# Designing a nanobody against Protocadherin-1

The target is a cadherin domain of human Protocadherin-1, a cell-adhesion protein. Its binding site spans a helical stretch and neighbouring loops, where hydrophobic side chains lie among charged ones. All structures and binding effects described here are inferred by computation, and none has been measured.

Target sequence: ERPSYEAELSENSPIGHSVIQVKANDSDQGANAEIEYTFHQAPEVVRRLLRLDRNTGLITVQGPVDREDLSTLRFSVLAKDRGTNPKSARAQVVVTVKDMNDNAPTI

Starting nanobody: QVQLQESGGGLVQPGGSLRLSCAASGSISSFYGMGWYRQAPGKQRELVAAINKKGRTYYADSVKGRFTISRDNAKNTVYLQMNSLKPEDTAVYYCTALDLRRDTLYWGQGTQVTVSS

Residues are numbered sequentially along each chain, without an antibody numbering scheme. In the starting model, the nanobody's CDR3 lies against target Glu44, Val45 and Arg48, while CDR1 and CDR2 meet the target loop around Pro64, Asp66 and Asp69. Each trial changes the nanobody and is compared with the parent sequence, the best design up to that point.

## Trial 1: L98F

L98F, in CDR3, ranks worse. Leu98 packs against target Glu44, Val45 and Arg48, whereas the phenylalanine variant cannot be placed reliably on the target. The larger, rigid ring may be hard to accommodate in this parent sequence.

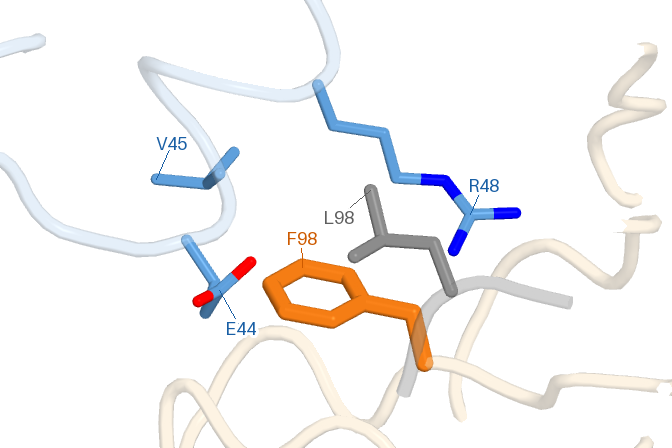
L98F beside target Glu44, Val45 and Arg48, with the old side chain gray, the new one orange and target residues blue. These views use one predicted model apiece and draw its polar contacts as dashes; the text follows the consensus of the predictions, so the two can differ.

## Trial 2: Y32G/L100F

Y32G/L100F is predicted to be deleterious. Tyr32 in CDR1 covers target Leu49, Val65, Asp66, Asp69 and Leu70 and hydrogen-bonds to the backbone of Pro64 and Asp66. Leu100 in CDR3 rests on target Val45, Asp69 and Leu70. Deleting one side chain and enlarging its neighbour leaves the complex uncertain, and either change could be responsible.

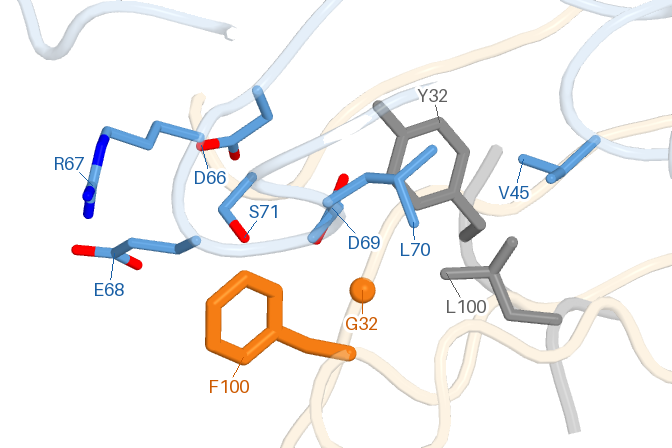
Y32G/L100F with target Val45 and the stretch from Asp66 to Ser71.

## Trial 3: M34V

With M34V in CDR1, predicted binding is essentially unchanged. Met34 only grazes target Arg48 and valine makes no lasting contact, so there seems little to lose. The parent sequence is kept.

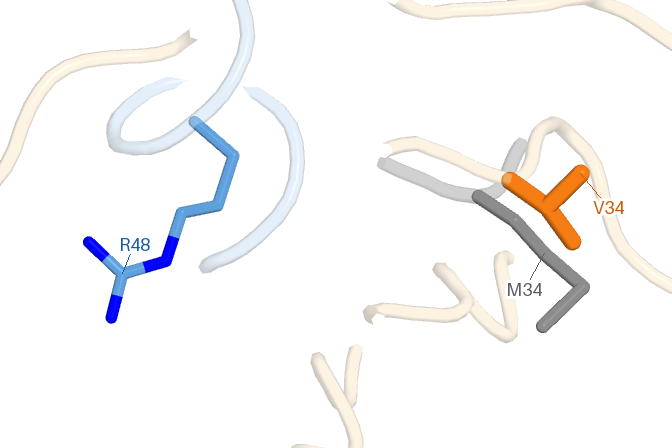
M34V near target Arg48.

## Trial 4: T96L

T96L, at the base of CDR3, reduces predicted binding. Thr96 hydrogen-bonds to target Arg48, and the variant has no dependable binding arrangement. Leucine both removes the hydroxyl and adds bulk, either of which might matter.

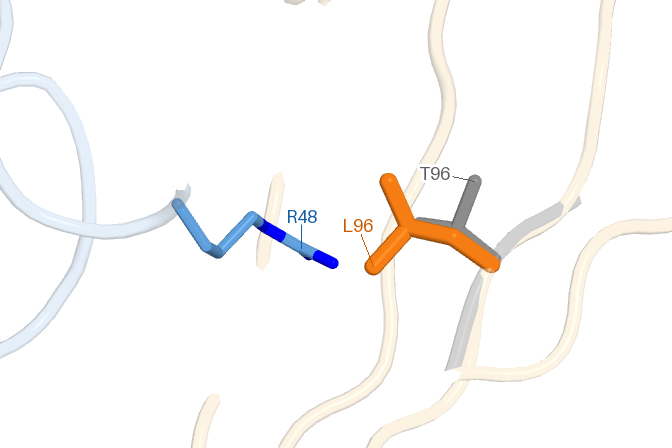
T96L, laid onto the parent's pose, beside target Arg48.

## Trial 5: Y58D/D103N

The pair Y58D/D103N ranks worse, and its placement is uncertain. Tyr58 in CDR2 packs on target Ile15 and Gly63, a surface that a short, charged aspartate would probably cover poorly. Asp103 in CDR3 touches target Pro43 and hydrogen-bonds to the backbone of Glu44 and Val45. This trial cannot separate their contributions.

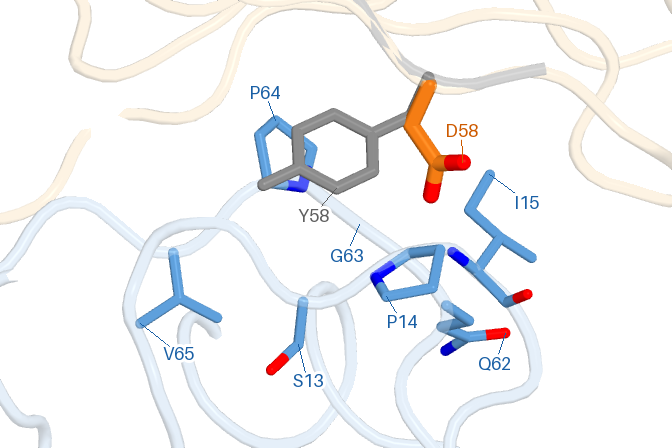
Y58D, laid onto the parent's pose, near target Ser13 to Ile15 and Gln62 to Val65.

## Trial 6: I51Y/L105P

Predicted binding is reduced by I51Y/L105P. Ile51 in CDR2 has no persistent target contact, while Leu105 in CDR3 leans on target Glu44. The variant does not dock convincingly. Tyrosine might disturb the nanobody's own packing, or proline might distort CDR3.

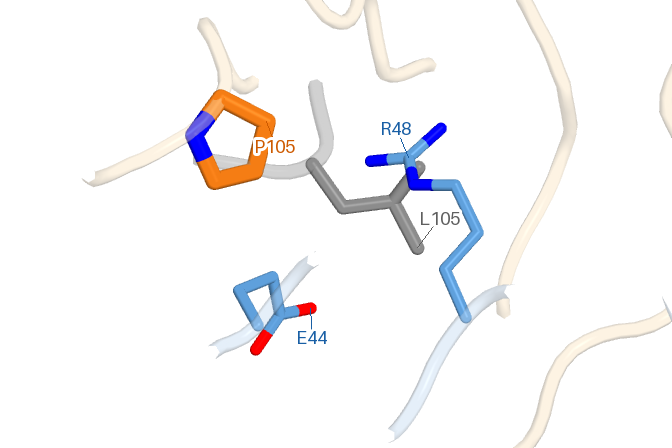
L105P beside target Glu44 and Arg48.

## Trial 7: D103N

D103N alone is predicted to be deleterious, and the model loses its well-defined pose. Asp103 meets the backbone of target Glu44 and Val45 at the start of a helix, where exposed NH groups favor a negative charge. Asparagine has a similar shape but is neutral, so it probably caps the helix less well.

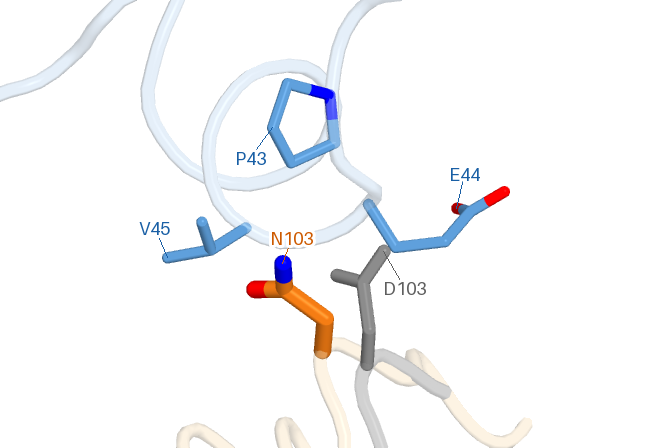
D103N with target Pro43, Glu44 and Val45.

## Trial 8: Y32M

Y32M is predicted to be neutral. Methionine keeps contact with target Leu49 and Asp69 but gives up tyrosine's other packing and its backbone hydrogen bonds. Elsewhere, nanobody Leu98 gains target Leu49, and Thr96 loses its bond to target Arg48. Tyrosine's many contacts thus appear replaceable, though without a gain Tyr32 stays.

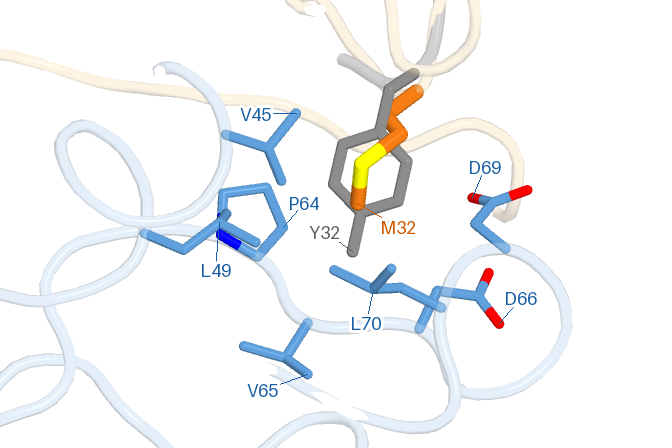
Y32M among target Val45, Leu49, Pro64 to Asp66, Asp69 and Leu70.

## Trial 9: K54V

K54V, in CDR2, ranks worse. Lys54 packs against target Asp66 and forms a salt bridge with it, while the valine variant finds no reliable pose. A short, uncharged side chain is plausibly a poor partner for this acidic loop.

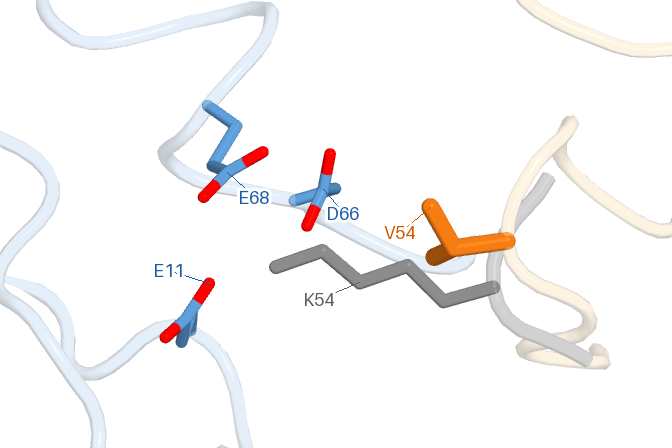
K54V near target Glu11, Asp66 and Glu68.

## Trial 10: L105V

L105V improves predicted binding. Leucine packs on target Glu44, whereas valine packs on Arg48. Nanobody Leu98 also gains target Leu49, and the Thr96 bond to target Arg48 disappears. Those two shifts also accompany the neutral Y32M, so the compact valine's own fit against the helix is a likelier explanation. L105V enters the parent sequence.

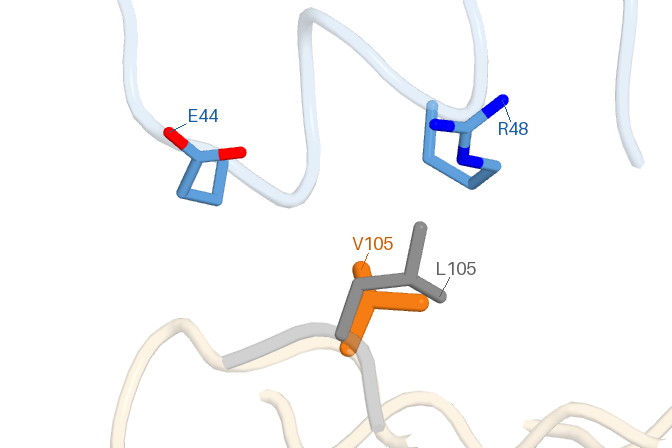
L105V beside target Glu44 and Arg48.

## Trial 11: G33Y/L98F

G33Y/L98F is predicted to be beneficial. In CDR1, Gly33 has no stable contact, but Tyr33 packs on target Pro64, and aromatic rings often pair well with proline. Position 98 moves from target Arg48 and Leu49 to Glu44, Val45 and Arg48.

L98F ranks worse alone in trial 1, so its effect may depend on Tyr33 or Val105, or Tyr33 may outweigh it. Neither change can be credited separately, and both are carried forward.

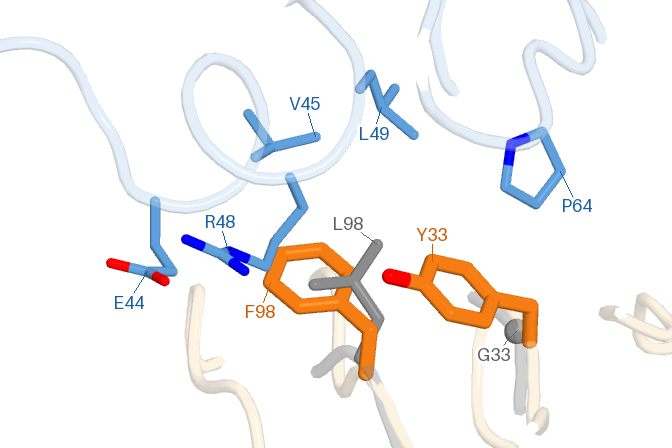
G33Y/L98F with target Glu44, Val45, Arg48, Leu49 and Pro64.

## Trial 12: D103N

In the updated parent sequence, D103N ranks far worse. Aspartate packs on target Pro43 and Glu44 and bonds to the backbone of Glu44 and Val45, but asparagine only brushes the latter two. Nanobody Val105 also loses the contact it now has with target Glu44. This again suggests that the charged helix cap anchors CDR3.

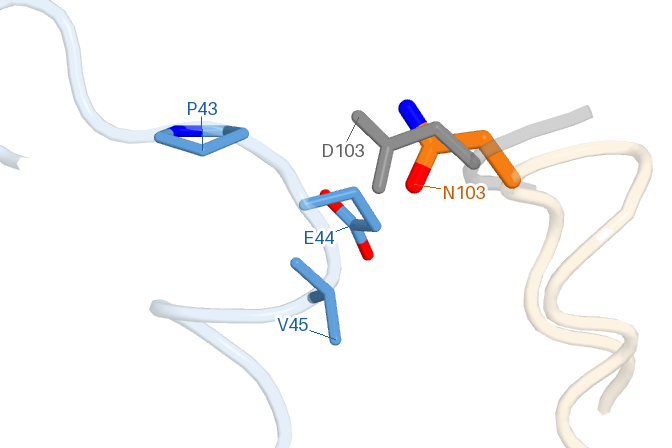
D103N against target Pro43, Glu44 and Val45.

## Trial 13: Y58F

Y58F leaves predicted binding about unchanged. Tyr58 now packs on target Asn12 and Pro64 and hydrogen-bonds to Asn12. Phenylalanine keeps the packing without that bond, and nanobody Tyr32 loses its bond to the target's Pro64 backbone. The hydroxyl seems dispensable at this stage, but Tyr58 is retained.

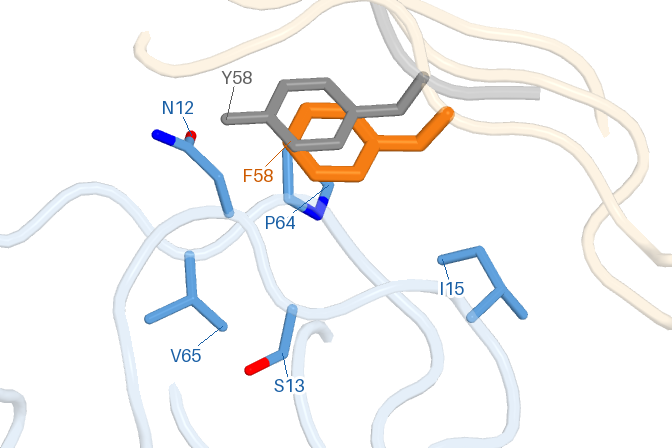
Y58F near target Asn12, Ser13, Ile15, Pro64 and Val65.

## Trial 14: F98E

With F98E, predicted binding is greatly reduced, and no trustworthy pose remains. Phe98 covers target Glu44, Val45 and Arg48. Glutamate could in principle pair with the arginine, but it removes hydrophobic surface and would sit near the like-charged Glu44.

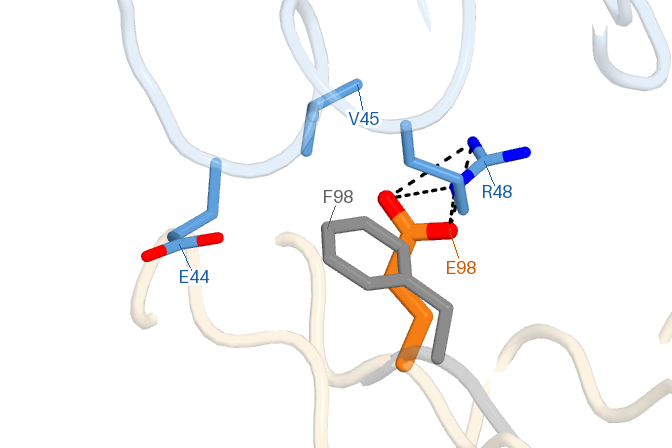
F98E beside target Glu44, Val45 and Arg48.

## Trial 15: N52F

N52F, in CDR2, ranks better. Asn52 by now scarcely reaches target Asp66, whereas phenylalanine lies across Pro64, Val65 and Asp66, probably filling a poorly packed space.

The surroundings also adjust. Nanobody Leu47 gains target Pro64, Arg56 forms a salt bridge with target Asp66, and Tyr58 bonds to the target's Ile15 backbone. Lys54 loses its bridge to target Asp66, and Tyr32 loses its contact with target Leu49 and its bond to the Pro64 backbone. Phe52 joins the parent sequence.

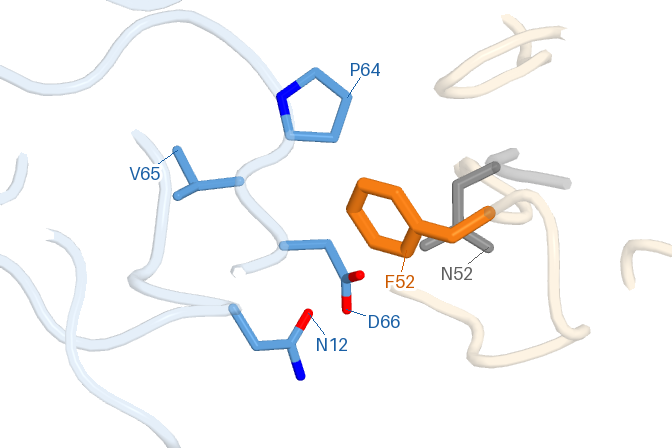
N52F with target Asn12, Pro64, Val65 and Asp66.

## Trial 16: F52Y

F52Y is predicted to be strongly deleterious. Tyrosine keeps the ring's packing and adds a hydrogen bond to the target's Val65 backbone. Nanobody Tyr32 gains target Asp69, and Tyr33 bonds to target Arg48.

However, the Arg56 bridge to target Asp66, the Tyr58 bond to target Ile15 and nanobody Ala50's packing on target Pro64 all disappear. Making room for the hydroxyl may displace these neighbours, so an extra hydrogen bond need not be a net gain.

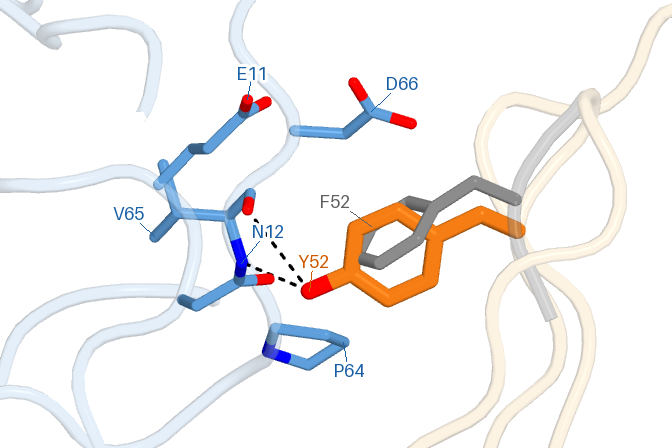
F52Y near target Glu11, Asn12, Pro64, Val65 and Asp66.

## Trial 17: F98N

F98N sharply reduces predicted binding. The ring's packing on target Glu44, Val45 and Arg48 gives way to an uncertain complex. Since asparagine is uncharged, lost hydrophobic packing is a simpler explanation than repulsion for both this result and F98E.

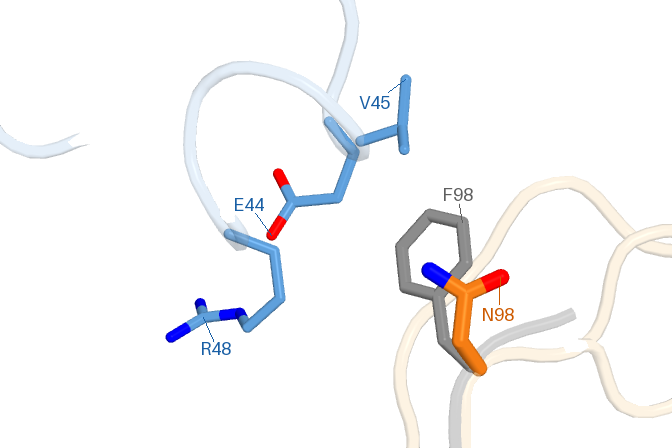
F98N, laid onto the parent's pose, beside target Glu44, Val45 and Arg48.

## Trial 18: L100G

L100G ranks far worse, with no well-supported pose. Leu100 lies between target Val45 in the helix and Asp69 and Leu70 in the loop. Glycine presumably leaves that surface uncovered and may also loosen CDR3.

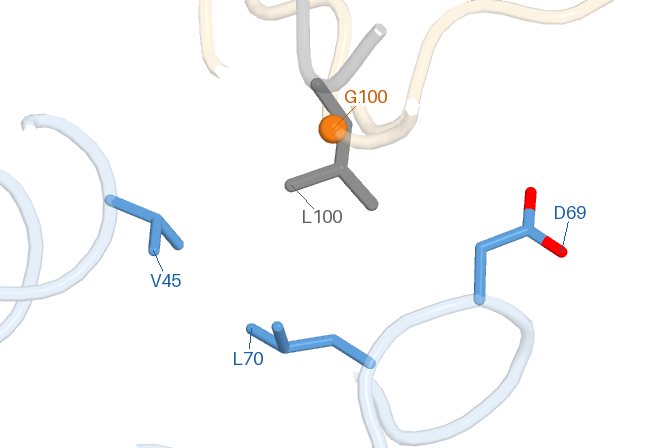
L100G with target Val45, Asp69 and Leu70.

## The final design

The best design overall comes from trial 15 and carries G33Y/N52F/L98F/L105V. It ranks far better than the starting nanobody, although its predicted interface is only moderately confident.

Final nanobody: QVQLQESGGGLVQPGGSLRLSCAASGSISSFYYMGWYRQAPGKQRELVAAIFKKGRTYYADSVKGRFTISRDNAKNTVYLQMNSLKPEDTAVYYCTAFDLRRDTVYWGQGTQVTVSS

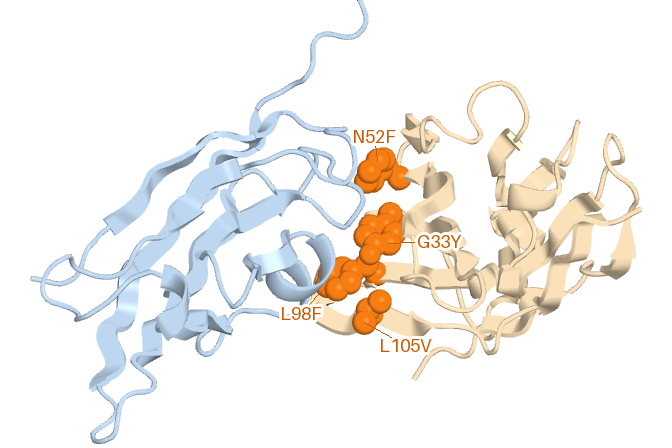
The final complex, with the target pale blue, the nanobody pale orange and the changed side chains as orange spheres.

## What this target wants from a binder

At the target's helix, the predictions favor a cap from Asp103 on the Glu44 and Val45 backbone, flanked by hydrophobic packing. That packing comes from position 98, which is phenylalanine in the final design, from Leu100 reaching toward target Leu70, and from a compact Val105.

Around target Pro64, they favor aromatic cover, most clearly Phe52, alongside Tyr33 and Tyr58. Basic side chains suit the acidic rim: in the final model, Lys53 pairs with target Asp69, Lys54 with Glu68, and Arg56 with Glu11 and Asp66.

The predictions argue against asparagine at nanobody position 103, polar side chains at 98, glycine at 100, tyrosine at 52, valine at 54 and leucine at 96. Methionine at 32, valine at 34 and phenylalanine at 58 appear tolerated in the parent sequences where they are tried.